# Minibinder substitutions against a Vibrio DUF2623 family protein

The target is a DUF2623 family protein from Vibrio.

Target sequence: MDDAQFELGKKDGYSAGTLVSGLAMSEKPQSYAVGYIAGYASYVASMEHGIKRAAYESGKLAFRYRVPRDIIKAIVLDDILKTTDNATYEWFENGVEAELEDFDKD

Starting binder: MSYRRARRRMVRALKKIIEEDPEASFEVDDDIDQLFFLGIKARRGEATYEELKEALEKIKEKFKDSENELIQELLEEAEILIEAAEEEAAQ

Predicted complex (target, then binder):
Amino acid sequence: MDDAQFELGKKDGYSAGTLVSGLAMSEKPQSYAVGYIAGYASYVASMEHGIKRAAYESGKLAFRYRVPRDIIKAIVLDDILKTTDNATYEWFENGVEAELEDFDKD
Amino acid sequence: MSYRRARRRMVRALKKIIEEDPEASFEVDDDIDQLFFLGIKARRGEATYEELKEALEKIKEKFKDSENELIQELLEEAEILIEAAEEEAAQ
Repeated sequence: MDDAQFELGKKDGYSAGTLVSGLAMSEKPQSYAVGYIAGYASYVASMEHGIKRAAYESGKLAFRYRVPRDIIKAIVLDDILKTTDNATYEWFENGVEAELEDFDKD
Repeated sequence: MSYRRARRRMVRALKKIIEEDPEASFEVDDDIDQLFFLGIKARRGEATYEELKEALEKIKEKFKDSENELIQELLEEAEILIEAAEEEAAQ
């Protein structure tokens, strides 16, 4: 993990007005992408009813930015959001599948 | 309907209410969490599918007078998913 890239991504993700596209993120180091997801998830979690939505958005962005799901679960859900219940992990998987639906439209 | 297809439809309904009416989605969040929790237990044999169906019926009663079509659609898809899960478990 590149800590400088992670922190830069986290700052940018927390204050993102419009989320970066998957293509644009593909030009960034994975540590930046992980940080970006963490930052955005932290912002969403700060809102009312936010932990479930933060997990959901983390799942969407994990798929969009091609970050391994296990990395996002460990760093964002377990470490940053401090999630401890199975329902929150299900919201993460719902997010992955929702983004997959947009990508795999019939 | 297969469990996989019903799961995709349920996720689609969740995505729709979250995107189109986030305030409505917050009204139903805890109820959906209860169904996910019981659904996990039912798939492991730690709860019955009758218990899961009863939980859904209580949620439908809670929202019976709601005019929100997205909530009603979500509950319909949840019912279909529960039935698909039960059917798959019987195989």

All structures and outcomes here are computed predictions, and none has been measured.

## Contacts along helices 1 and 2

The first candidate combines R8L and F26L, and its predicted target engagement is reduced relative to the starting binder, the initial baseline. Binder R8 in helix 1 forms a salt bridge with target E101, and F26 in helix 2 rests against target H49 and R53. The leucines remove a charge and an aromatic ring. Either loss could matter, but the variant has no reliably modelled binding position.

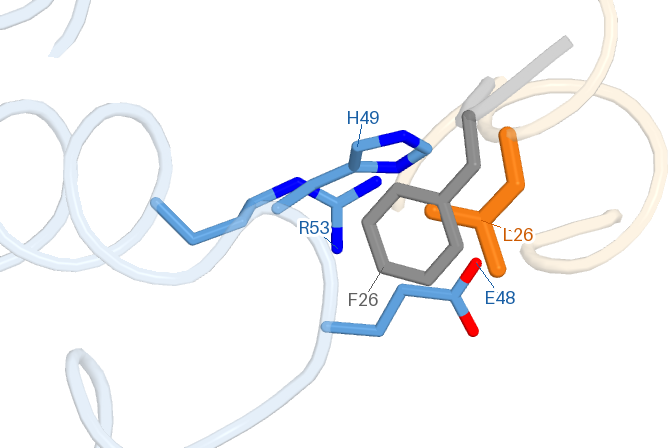
F26L near target E48, H49 and R53, with the old side chain gray, the new one orange and target residues blue. Here and below, any dashes link polar atoms that lie close in one sampled model; the description keeps to bonds found in a majority of the models.

Versus the baseline, R7V with L14W is predicted to bind worse. In helix 1, R7 pairs with target E90 and E97 and hydrogen-bonds to N94, while binder L14 lies against target W91. Valine cannot make those polar contacts and tryptophan may be too bulky, though the new arrangement is uncertain.

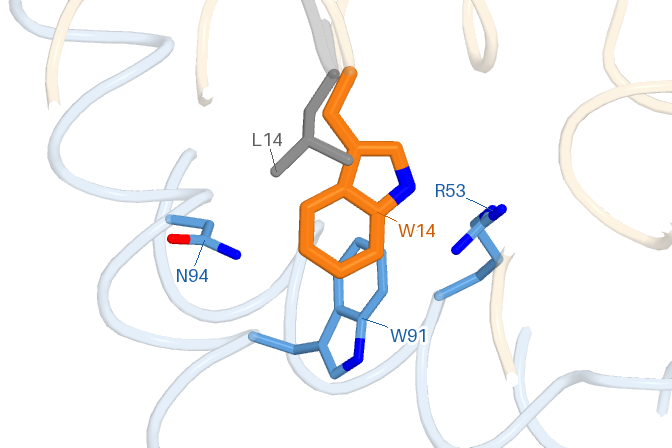
L14W laid onto the earlier pose, with target R53, W91 and N94.

If I18L and D30Q are applied, binding is expected to go down. Binder I18 sits against target R53 and Y56, and binder D30 pairs with target K52. Glutamine gives up that charge attraction and leucine alters the branching, but no dependable complex emerges to show which matters.

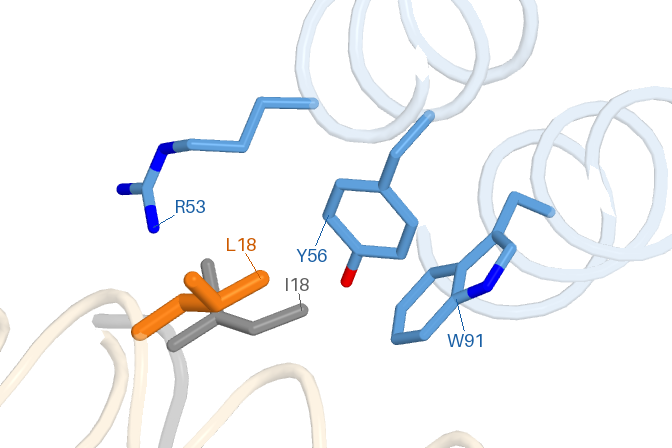
I18L beside target R53, Y56 and W91.

F26Y and D33S together render the binder far more potent in predicted binding, and both enter the baseline. Y26 keeps the ring's contacts with target H49 and R53. S33 retains the hydrogen bond to target W91 but gives up the aspartate's packing and salt bridge with target K52. Binder I32, F36 and I40 gain contacts with target W91, A87 and N86, respectively, suggesting that helix 2 settles more closely.

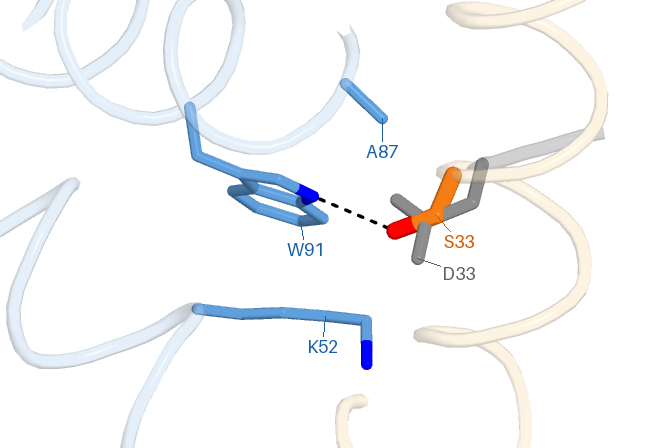
D33S among target K52, A87 and W91.

## Around target W91

The L14F and F36M variant seems, in the model, to bind far less strongly than the baseline. Binder L14 meets target W91 and N94, while the binder's F36 ring covers target A87, E90 and W91. The variant cannot be placed with confidence, so crowding at 14 and loss of the ring at 36 both remain possible causes.

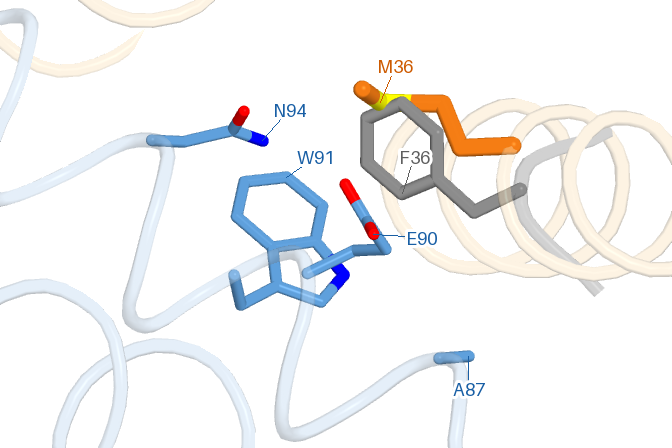
F36M laid onto the earlier pose, with target A87, E90, W91 and N94.

With S33D and R44K in place, modelled engagement is worse than the baseline's. The restored aspartate still hydrogen-bonds to target W91 and touches K52, but lies near the target's negative D85. Binder D29 and F36 lose their packing against target K52 and A87, respectively. Either residue at 44 only grazes target N86, so repulsion at 33 is the likelier explanation.

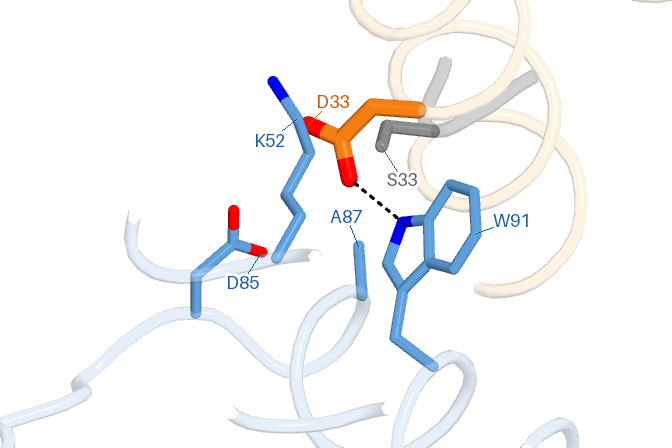
S33D among target K52, D85, A87 and W91.

L14V leaves predicted engagement comparable to the baseline and is not adopted here. Valine keeps contact with target W91 but no longer reaches N94, and the same D29 and F36 packing is lost. A shorter hydrophobic side chain apparently suffices.

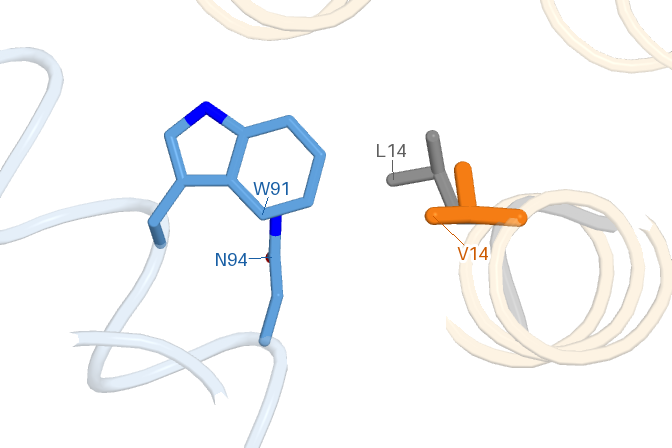
L14V beside target W91 and N94.

Versus the baseline, I32L with A90S is predicted to bind better, and both are carried forward. Leucine at 32 leans on target W91, as isoleucine does, while binder position 90 in helix 4 has no lasting target contact in either form. Leucine may fit the indole better, but the contacts do not explain the gain.

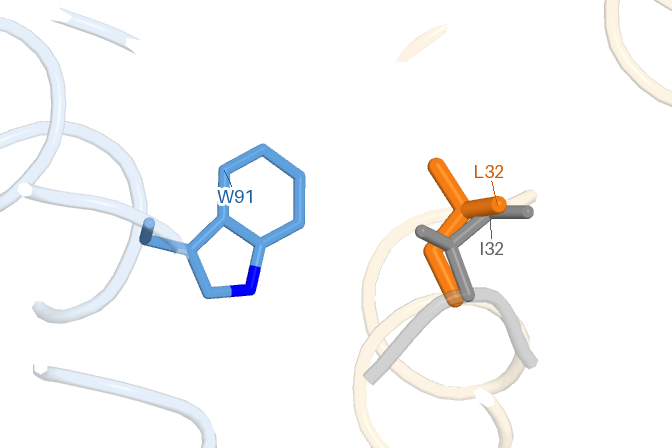
I32L beside target W91.

## Near target N94 and the D85 to A87 stretch

If M10F is applied, computed binding goes up, and the substitution joins the baseline. Methionine at this helix 1 position makes no consistent target contact, and phenylalanine only brushes target N94. So light a touch explains little, although the ring might steady the binder's own helices.

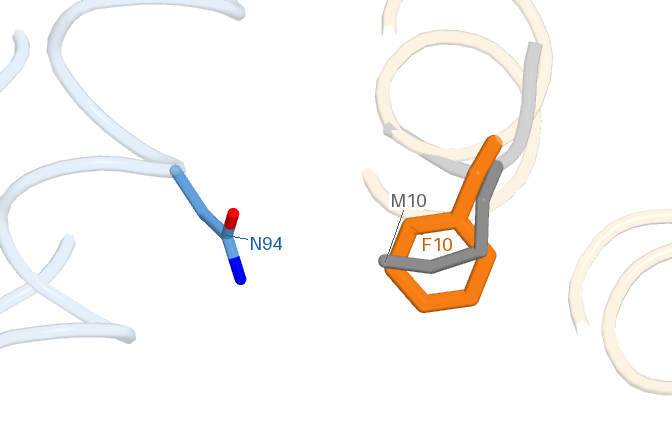
M10F near target N94.

L14S renders the binder less potent in predicted binding. Serine loses the leucine's contacts with target W91 and N94, and a new contact between binder I40 and target E90 does not make up for it. Since valine is tolerated, serine is probably too small or too polar to sit against the indole.

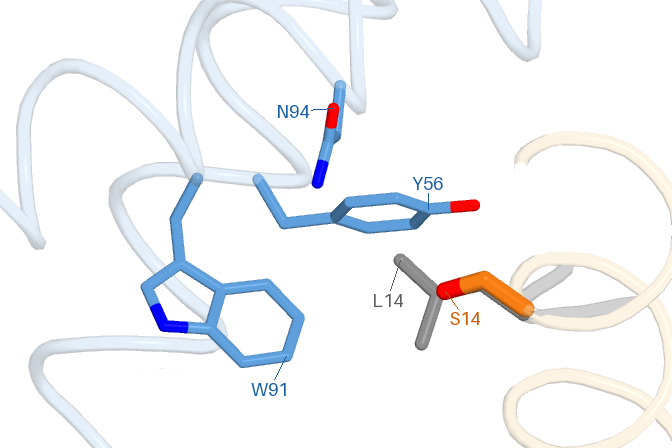
L14S with target Y56, W91 and N94.

The I40H variant appears in the model to bind about as strongly as the baseline, so isoleucine stays. Histidine keeps this helix 2 contact with target N86 and adds a hydrogen bond to it, while a salt bridge from binder E19 to target K60 disappears. The changes may offset one another.

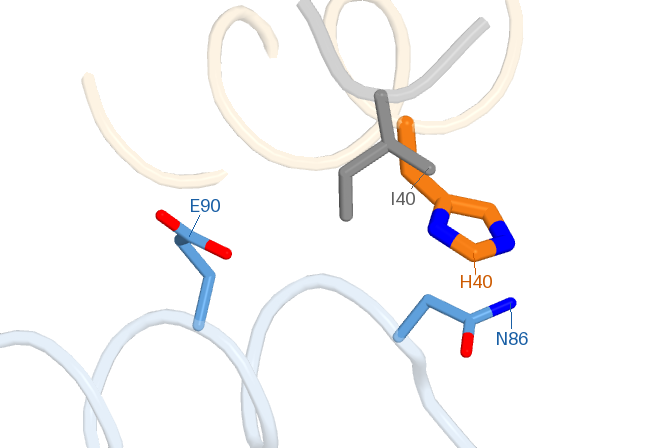
I40H beside target N86 and E90.

With L14V and F37N in place, the target is predicted to be engaged better, and this candidate becomes the baseline. F37 in helix 2 only skims target D85, N86 and A87. Asparagine hydrogen-bonds to D85 and the A87 backbone, and also rests against A87. Binder V14 trades packing against target W91 and N94 for faint contact with Y56 and W91, and binder R8 regains its salt bridge to target E101. L14V alone is neutral on an earlier baseline, which points to the asparagine's polar contacts as the likely benefit.

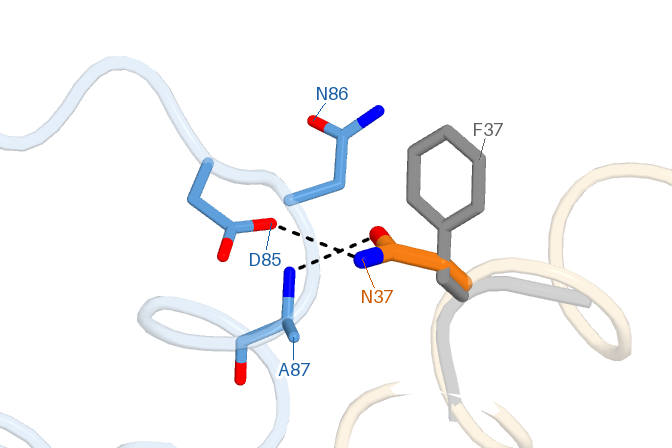
F37N beside target D85, N86 and A87.

## The target's acidic helix, E90 to D102

V11L with K15R sharply reduces predicted engagement relative to the baseline. Binder V11 fits against target E97 and A98, whereas leucine meets N94 and E97. Binder R15 keeps the lysine's salt bridge to target D102, but swaps packing on A98 for a hydrogen bond to its backbone and approaches the target's positive K105. Extra bulk and charge repulsion may both contribute.

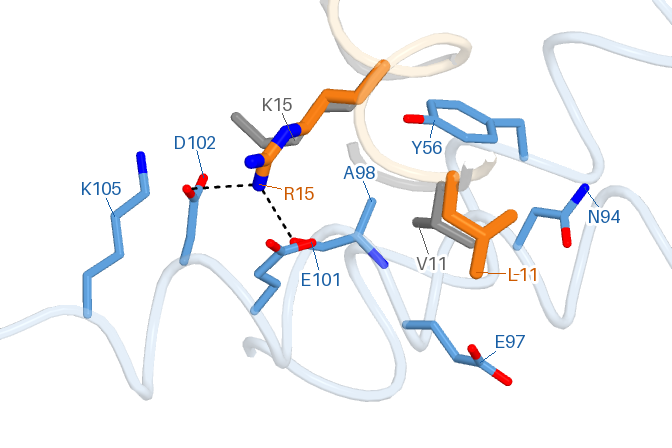
K15R and V11L with target Y56, N94, E97, A98, E101, D102 and K105.

Versus the baseline, E19M with F36Y is predicted to bind far worse. Methionine removes a negative charge near target D102, which should ease repulsion, while tyrosine adds a hydroxyl to the ring lying on target A87, E90 and W91. That hydroxyl may be hard to accommodate, but there is no trustworthy pose to confirm it.

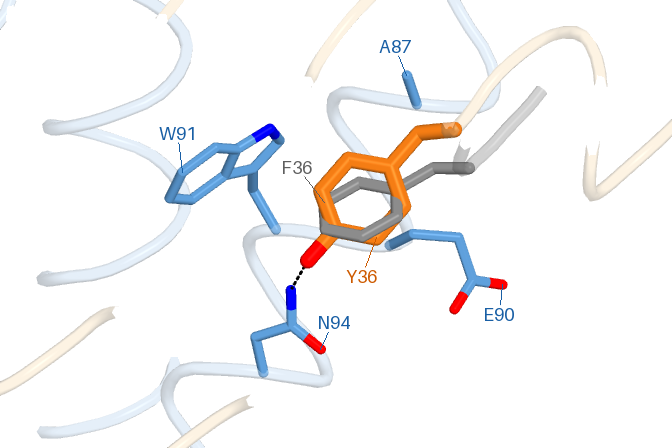
F36Y with target A87, E90, W91 and N94.

If R12P and F36Q are applied, binding is expected to fall. Proline touches target E101 but loses the arginine's salt bridge to it, and may distort helix 1. Glutamine keeps contact with target E90 and hydrogen-bonds to N94, yet abandons A87 and W91. Firmer contact between binder V14 and target W91 does not appear to compensate.

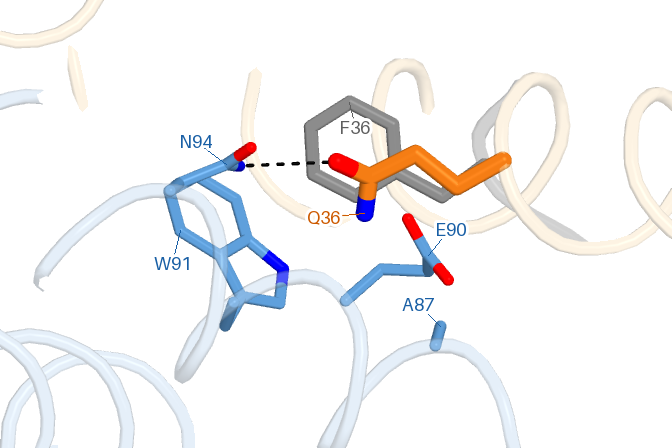
F36Q among target A87, E90, W91 and N94.

K15R and Y26E make the binder less potent in modelled binding. R15 retains the contacts with target A98 and D102 and adds a hydrogen bond to the A98 backbone, but again nears target K105. Glutamate at 26 loses the tyrosine's hold on target H49 and R53, suggesting that a charge complementary to R53 is no replacement for a ring. Either substitution could account for the drop.

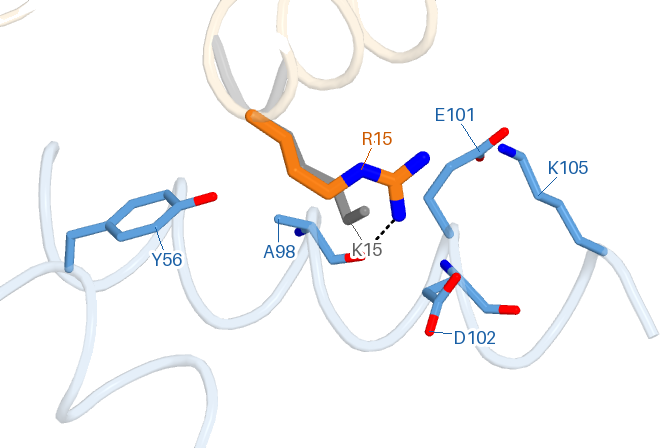
K15R with target Y56, A98, E101, D102 and K105.

The R8A and F36D variant seems, by prediction, to bind far less strongly than the baseline, and its placement is unresolved. Alanine cannot form the arginine's salt bridge with target E101. Aspartate replaces the ring over target A87, E90 and W91 with a charge that E90 would probably repel.

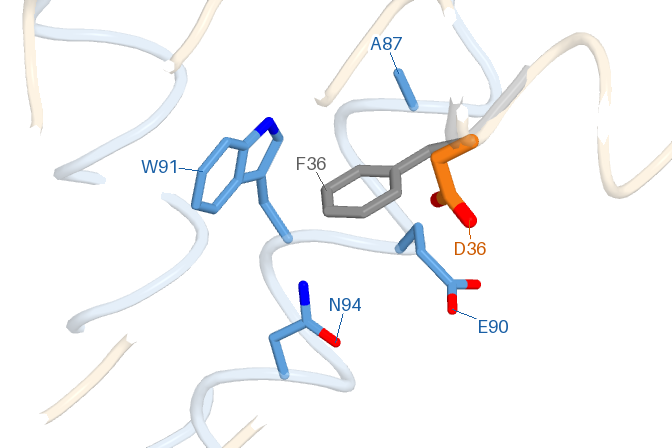
F36D laid onto the earlier pose, with target A87, E90, W91 and N94.

With R7E and F36P in place, computed engagement is far worse than the baseline's. E7 loses the arginine's links to target E90, N94 and E97, plausibly through repulsion. P36 leaves target A87, E90 and W91 for N94 and may kink helix 2. The binder shifts, bringing its V14, I18 and D29 into new contacts with target W91. Meanwhile binder V11, Y26 and S33 lose contacts with target A98, R53 and W91, respectively.

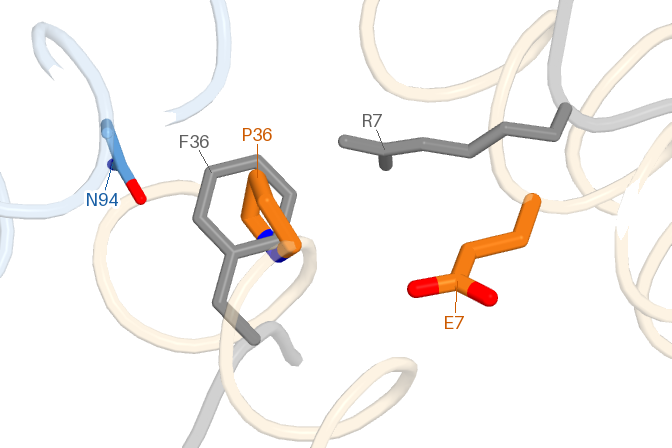
F36P and R7E with target N94, the old binder laid onto the new pose.

## The whole interface

The best design carries M10F, L14V, F26Y, I32L, D33S, F37N and A90S. It has a confidently modelled interface and is predicted to bind far better than the starting binder.

Final binder: MSYRRARRRFVRAVKKIIEEDPEASYEVDDDLSQLFNLGIKARRGEATYEELKEALEKIKEKFKDSENELIQELLEEAEILIEAAEEEASQ

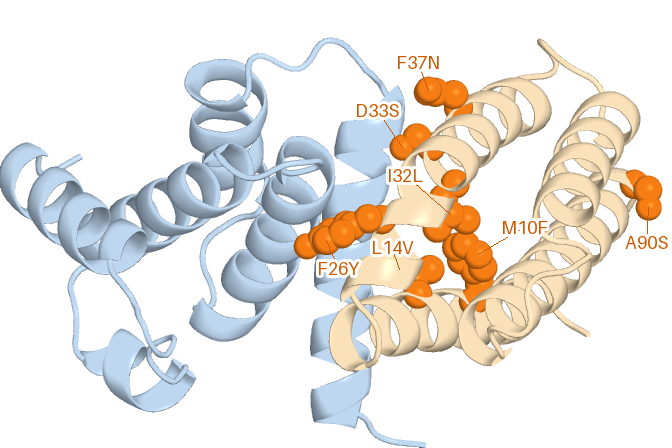
The final complex, with the target pale blue, the binder pale orange and side chains that differ from the start as orange spheres.

The predictions favor a binder that surrounds target W91 with hydrophobic L32 and F36 and a small, neutral hydrogen-bonding residue, S33. On either side, they favor an aromatic ring at 26 against target H49 and R53, and asparagine at 37 for target D85 and the A87 backbone. In helix 1 they favor phenylalanine at 10 and aliphatic side chains elsewhere: valine at 11, valine or leucine at 14, and isoleucine at 18.

Complementary charges border these contacts in the favored model. Binder R7, R8, R12 and K15 face the target's acidic E90, E97, E101 and D102, while binder D29 and D30 pair with target R53 and K52.

The predictions argue against serine at 14. On the less direct evidence of paired substitutions, they also disfavor replacing F36, removing the helix 1 arginines, placing an aromatic ring at 14, putting proline in the interface helices, and bringing like charges together, as binder D33 does with target D85 and binder R15 with target K105.